Student: The target is a bacterial DUF4180 domain-containing protein: MMTVNDVSLAVCASDGPALARDSDATDLLGELWGQDVDMIVIPTTRLADDFFVLSTRVAGEIIQKFVNYRMRVTVLGDMAEHLARSEAMASFVRESNRGTHLWFVPTLDELTERLNRP

The starting nanobody, numbered sequentially, is: QWQLVESGGGLVQAGGSLRLSCTASGFSFSTADMGWYRQTAGNEREWVAAITTGGYTLYADSVKGRFTISRDNAKNTVYLQMNSLKPEDTAVYYCAAKETTEEHPWRGKYYWGQGTPVTVSS

This is the structural model for those sequences.
């Protein structure tokens, strides 16, 4: 766990079970709850392929769990192919990045830069 | 000033049950997430269960199916019903509150009770 500008981050390992449904989100929330984590950082490799297909509702169900438990989320990694395949996903990423709850960034350096903005 | 006071701990045989209570004062209970933690001597405090303001519950794997967290906002009280107790559940149990604000609903400060000891004998 690391801290950037008073935000406590839990960075998930790139290896591990994929998050594919809402119960995967609640299992992860349970692991982190007692550690006073403000934001979870989920590598793109930890998300099921259906997460990136908005019509499956996998992204919406997973994200809603983090919203319900007031956990900020960053999806970390290269999104280029997902964005090229789907204008809906591209629009979703752009709109999410305008807020504070859910971000999509390619690298930890970019995440750090965003967290240090006033 | 926030106060959290736990009660209901004690000595119980393995396989038995206890119900812990935690009563809160000095803050808006209905807007706080509540949780239970436990600690054995020489170890870090371990998360056990949580209940959000909206009533969503979470449990550590070690207690799922045996423990139930609930809240009564009218009494400013959170409960932990502990069934099928095992010797490894022996610990001091702490109540915790995470107060949230409209400005930062994902950030909050934790407040802790003094703890109530639970001993489960074999």
């Amino acid at each position: 766990m690391m801290t950037v500008n008073d935000v406590s981050l839990a960075v998930c390992a790139s290896d591990g079970p994929a998050l594919a449904r809402d119960s995967d989100a609640t299992d992860l929330l349970g692991e982190l709850w007692g550690q006073d984590v403000d934001m979870i950082v989920i590598p793109t490799t930890r998300l099921a392929d259906d997460f990136f297909v908005l019509s499956t509702r996998v992204a919406g169900e997973i994200i809603q769990k983090f919203v319900n438990y007031r956990m900020r989320v960053t999806v970390l990694g290269d999104m280029a192919e997902h964005l090229a395949r789907s204008e809906a996903m591209a629009s979703f990423v752009r709109e999410s990045n305008r807020g504070t709850h859910l971000w999509f960034v390619p690298t930890l350096d970019e995440l750090t830069e965003r967290l240090n903005r006033p | 000033q926030w106060q959290l006071v736990e009660s209901g701990g004690g000595l119980v045989q393995a396989g038995g049950s206890l119900r812990l209570s935690c009563t809160a004062s000095g803050f808006s209970f209905s807007t706080a997430d509540m949780g239970w933690y436990r600690q054995t001597a020489g170890n870090e405090r371990e998360w056990v269960a949580a209940i959000t303001t909206g009533g969503y519950t979470l449990y550590a794997d070690s207690v799922k199916g045996r423990f139930t967290i609930s809240r009564d906002n009218a009494k400013n009280t959170v409960y932990l019903q502990m069934n099928s107790l095992k010797p490894e559940d022996t610990a001091v149990y702490y109540c915790a509150a995470k107060e949230t604000t409209e400005e930062h609903p994902w950030r909050g400060k934790y407040y802790w009770g003094q703890g109530t000891p639970v001993t489960v004998s074999s």

Tutor: Every structure and binding outcome here is predicted rather than measured.

Student: Will F29→I with G54→A let the binder engage the target more strongly?

Tutor: No, predicted binding is about as strong, so the starting design remains our baseline. These changes sit in CDR1 and CDR2, but neither design docks reliably enough to reveal contacts.

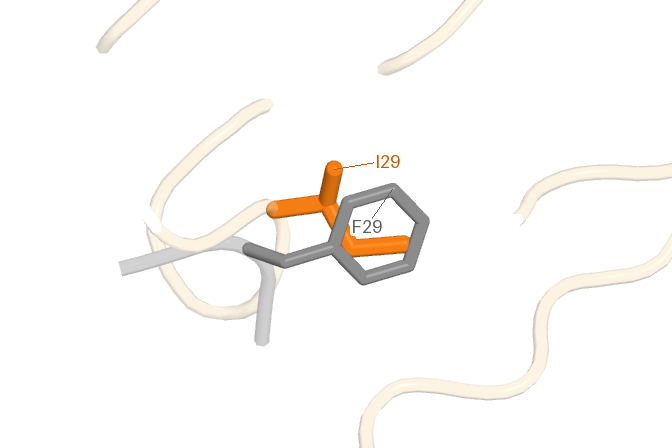
Binder change F29→I, with the old side chain gray and the new one orange; target residues, blue in close-ups, are too distant to appear. Here and below, any dashes link polar atoms that lie close in one sampled model; some don't hold up in repeat predictions, and the text doesn't count them.

Student: Can I order D33→I, A50→W, L58→A and Y110→W together without worrying about losing binding?

Tutor: No, binding is expected to drop. The changes span all three CDRs, and with both poses uncertain, none can be singled out.

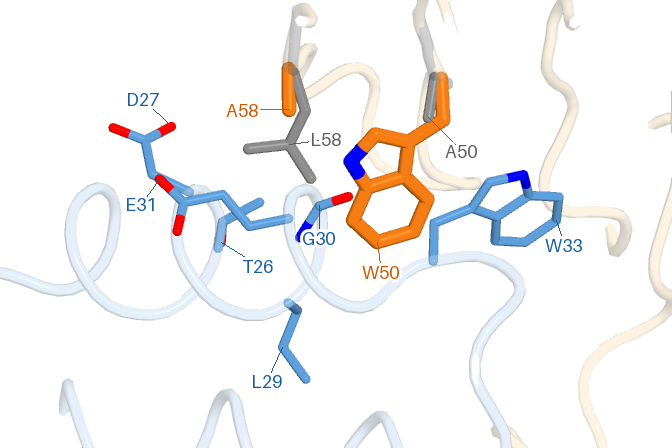
L58→A and A50→W near target L29, G30 and W33, with the old binder overlaid on the new pose.

Student: How should Y110→H rank against the baseline?

Tutor: Below it in predicted binding. This CDR3 position seems to prefer tyrosine to the smaller histidine, though no dependable structure shows why.

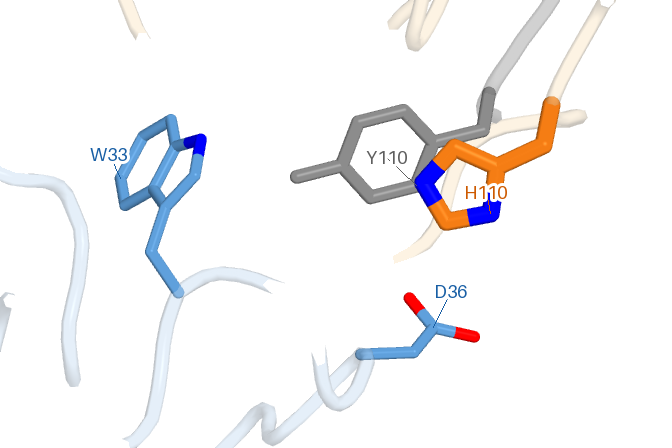
Y110→H beside target W33 and D36.

Student: Will D33→T, Y56→R, R107→S and Y110→D strengthen binding?

Tutor: No, the prediction is weaker binding. They remove two aromatic rings and rearrange charges across the loops, but the docking is too uncertain to assign a cause.

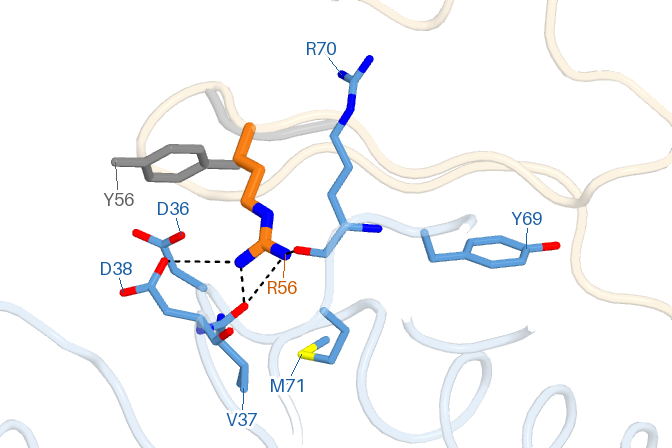
Y56→R near target D38, Y69 and R70, with the old binder overlaid on the new pose.

Student: Can I combine T57→Y, L58→M, P105→D and W106→Y without losing binding?

Tutor: No, modelled binding falls. CDR2 and CDR3 change together, again without a trustworthy pose to interpret.

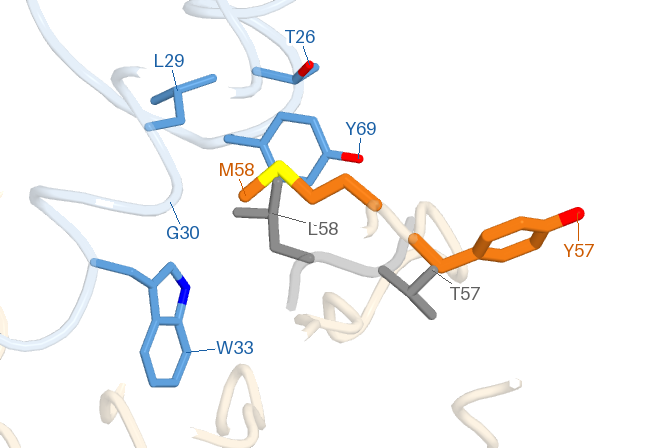
L58→M and T57→Y near target L29, W33 and Y69.

Student: Where does D33→Y with T53→R rank?

Tutor: Below the baseline in computed binding. Both add bulk, in CDR1 and CDR2 respectively, but their contacts remain unknown.

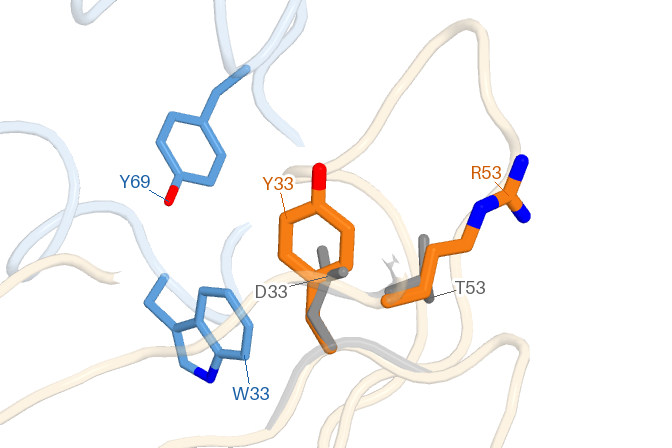
D33→Y and T53→R near target W33 and Y69, with the old binder overlaid on the new pose.

Student: Will Y56→T give a stronger hold?

Tutor: No, a weaker one is predicted. Losing a broad aromatic face in CDR2 may matter, although the binder's placement is still unsettled.

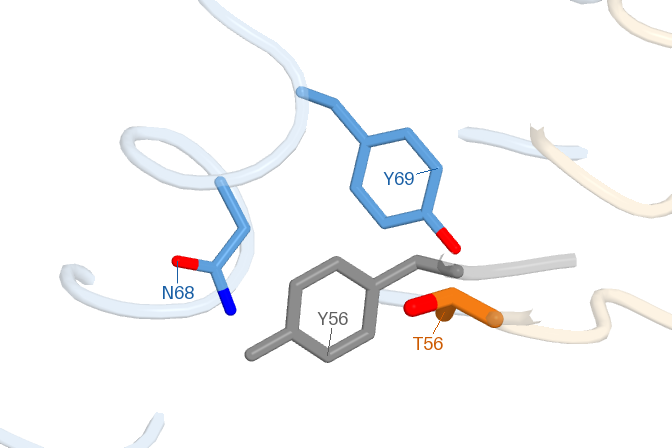
Y56→T beside target N68 and Y69.

Student: Can I order E99→L without sacrificing binding?

Tutor: Yes, predicted binding improves greatly, and this becomes the baseline. The binder now docks convincingly, yet its L99, in CDR3, makes no consistent target contact. Replacing a charge with a hydrophobic side chain may help the loop settle, but the contacts don't explain the gain.

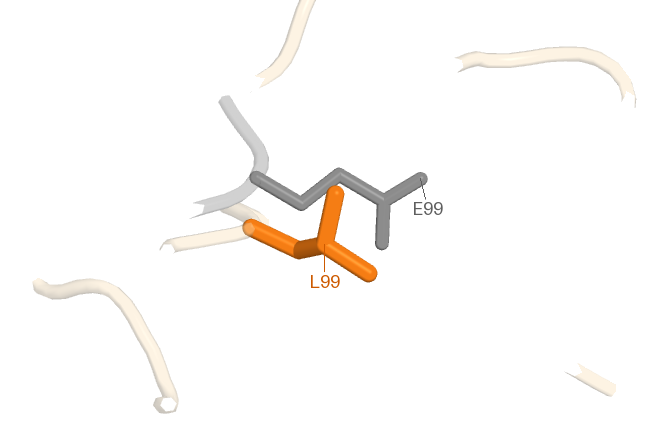
E99→L, with no target residue near enough to draw.

Student: How does adding T52→M and K98→R rank?

Tutor: Above the baseline in predicted binding, so both carry forward. In CDR2, T52 touches only target Y69, whereas the longer methionine also reaches W33 and R70. In CDR3, K98 grazes target D36 and V37, while arginine rests against W33.

Binder D33 and T53 also gain contacts with target R70, and binder W106 with target H101, though binder R107 loses its salt bridge to target D6. Fuller packing around target W33 plausibly helps.

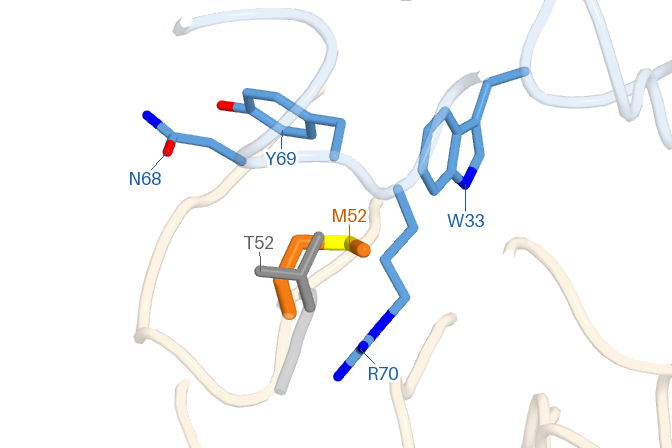
T52→M among target W33, Y69 and R70.

Student: Will M52→I engage the target more strongly?

Tutor: No, far less strongly in the prediction. Isoleucine keeps target W33 and Y69 but misses R70, which also loses its packing with binder D33. The shorter, branched side chain may lack the reach this design needs.

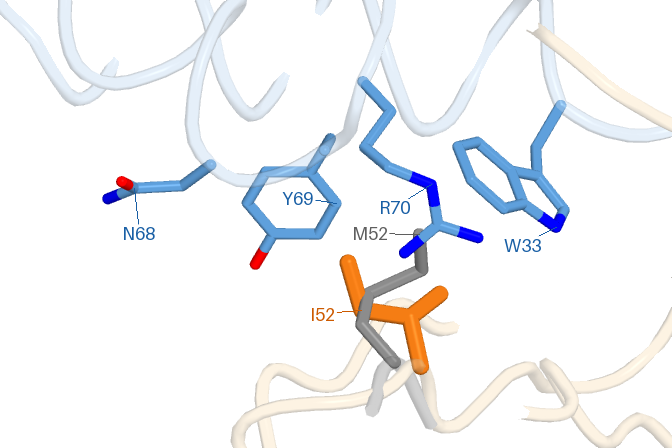
M52→I among target W33, Y69 and R70.

Student: Is R107→F safe to order?

Tutor: No, binding is expected to fall. This CDR3 arginine hydrogen-bonds to the backbone of target V37 and lies against V37 and D38. Phenylalanine cannot make that bond and meets target R72 instead. Binder W106 gains target V67, but binder D33 loses target R70. Arginine probably suits this acidic stretch better.

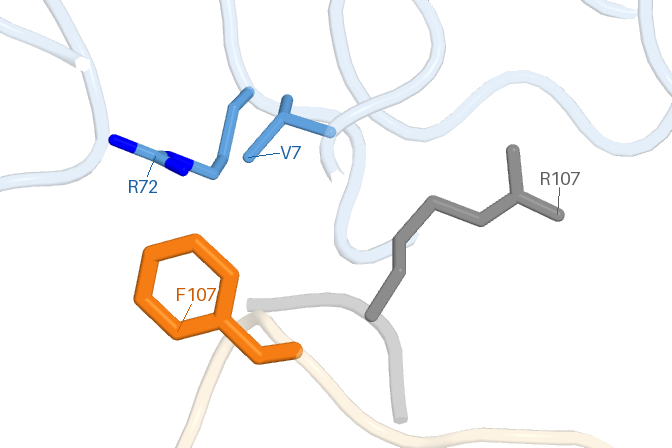
R107→F near target V7 and R72, with the old binder overlaid on the new pose.

Student: Where does A32→V with M52→T belong?

Tutor: Far below the baseline in modelled binding. Position 32, in CDR1, has no lasting target contact either way. Threonine at 52 keeps only target Y69, and binder D33 and T53 let go of target R70. That lost packing may outweigh the additions, including a salt bridge from binder R98 to target D38, though the valine could also contribute.

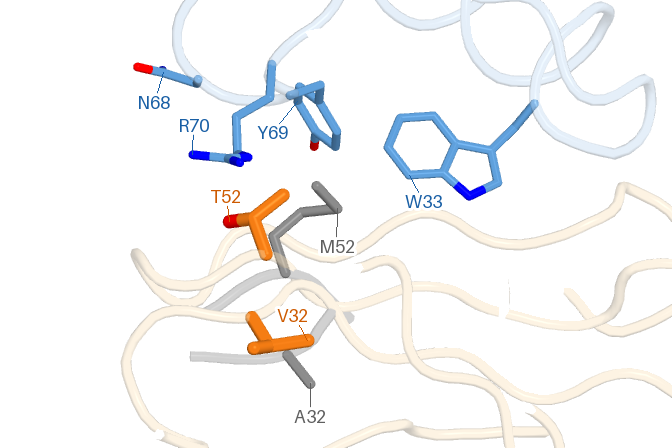
M52→T and A32→V, shown with target W33, Y69 and R70.

Student: Will S28→T, M52→I, H104→R and K109→P tighten binding?

Tutor: Yes, binding is predicted to strengthen, and all four enter the baseline. In CDR3, H104 has no regular partner, whereas arginine forms salt bridges with target D6 and D38 and hydrogen-bonds to the D6 backbone. Binder positions 28 and 109 make no stable target contact before or after.

Isoleucine at 52 again gives up target R70, and binder T53 loses its hydrogen bond there, but binder D33 and Y37 gain contacts with target W33. Since M52→I alone does badly, its companions evidently compensate. R104 is the likeliest contributor, though no design isolates it.

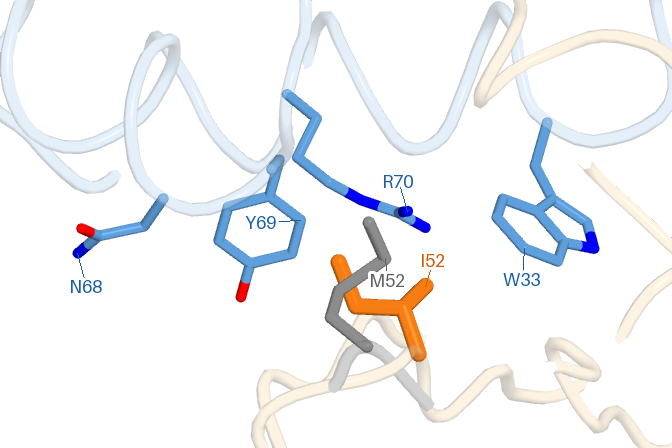
M52→I beside target W33, N68, Y69 and R70.

Student: Can I order R98→K with W106→Q and keep binding?

Tutor: No, predicted binding drops sharply. Lysine preserves the contact with target W33. Binder W106, in CDR3, nestles against target L29, L32, W33 and M71 and hydrogen-bonds to the Y69 backbone. Glutamine bonds to the Y69 and R70 backbones but shifts toward V37 and D38, keeping only M71 of that cluster. Binder R107 also loses its bond to target S8. The lost hydrophobic packing is the likely cost.

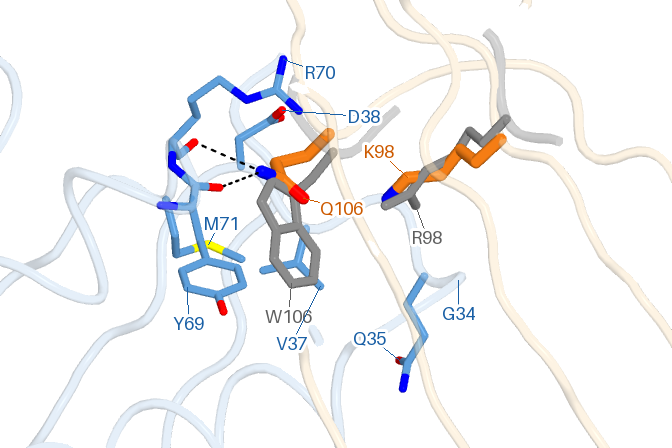
W106→Q and R98→K near target V37, D38, Y69 and M71.

Student: How do T53→Y, Y56→H, L58→F and Y110→L rank together?

Tutor: Far below the baseline in computed binding. In CDR2, position 53 loses its faint touch on target R70, histidine at 56 hydrogen-bonds to target Y69 but leaves N68, and phenylalanine at 58 loses target W33. Leucine at 110 trades a hydrogen bond to the target's G34 backbone for packing on W33 and G34.

Binder D33, Y37 and T57 also lose polar links to target R70, W33 and Y69, respectively. The damage may well be shared.

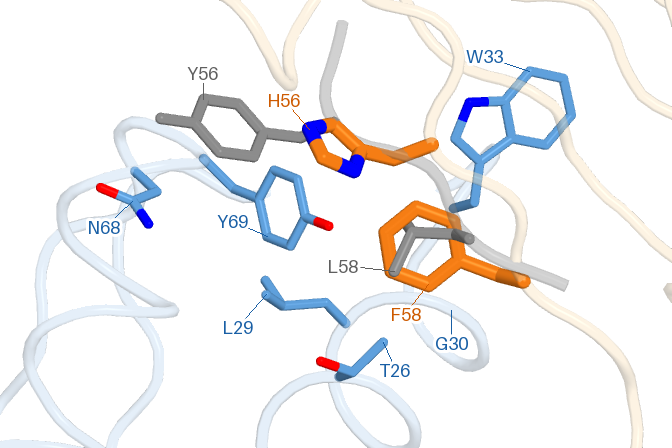
L58→F and Y56→H near target L29, W33, N68 and Y69.

Student: Will W106→L make the binder hold more strongly?

Tutor: No, predicted binding is far weaker. Leucine touches target W33, R70 and M71 but loses L29, L32 and the Y69 backbone bond. Binder T53 gains a bond to target R70, while binder Y37 and L58 lose contacts. With the glutamine result, this suggests that the site needs tryptophan's size and shape as well as its hydrophobicity.

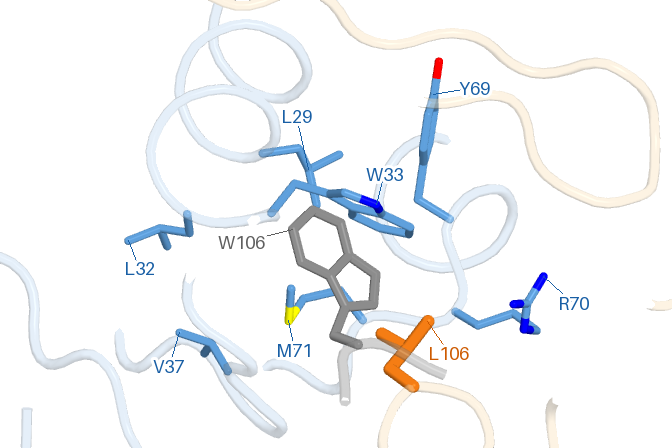
W106→L among target L29, L32, W33 and M71.

Student: Which design comes out best overall?

Tutor: The one carrying S28→T, T52→I, K98→R, E99→L, H104→R and K109→P, which is predicted to bind far better than the start: QWQLVESGGGLVQAGGSLRLSCTASGFTFSTADMGWYRQTAGNEREWVAAIITGGYTLYADSVKGRFTISRDNAKNTVYLQMNSLKPEDTAVYYCAARLTTEERPWRGPYYWGQGTPVTVSS

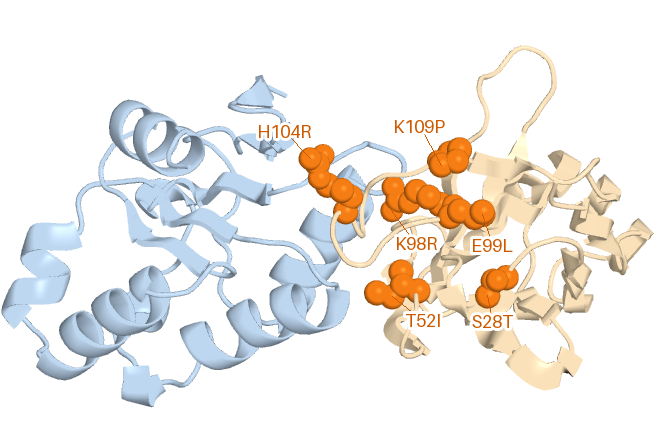
The final complex, with the target pale blue, the binder pale orange and side chains that differ from the start as orange spheres.

Student: What does this target want from a binder?

Tutor: The predictions favor close packing around target W33 and Y69. On the binder, that means tryptophan at 106, tyrosine at 56, leucine at 58 and a hydrophobic residue at 52, where methionine beats isoleucine in the only direct comparison. Framework Y37 and W47, along with R98, help enclose target W33.

Around that core, they favor arginines at binder 104 and 107 facing target D6 and D38, binder D33 paired with target R70, and binder Y110 bonding to the target backbone. Leucine at 99 helps, apparently indirectly. They argue against shrinking binder W106 or Y56, putting phenylalanine at 107 or histidine at 110, and restoring glutamate at 99.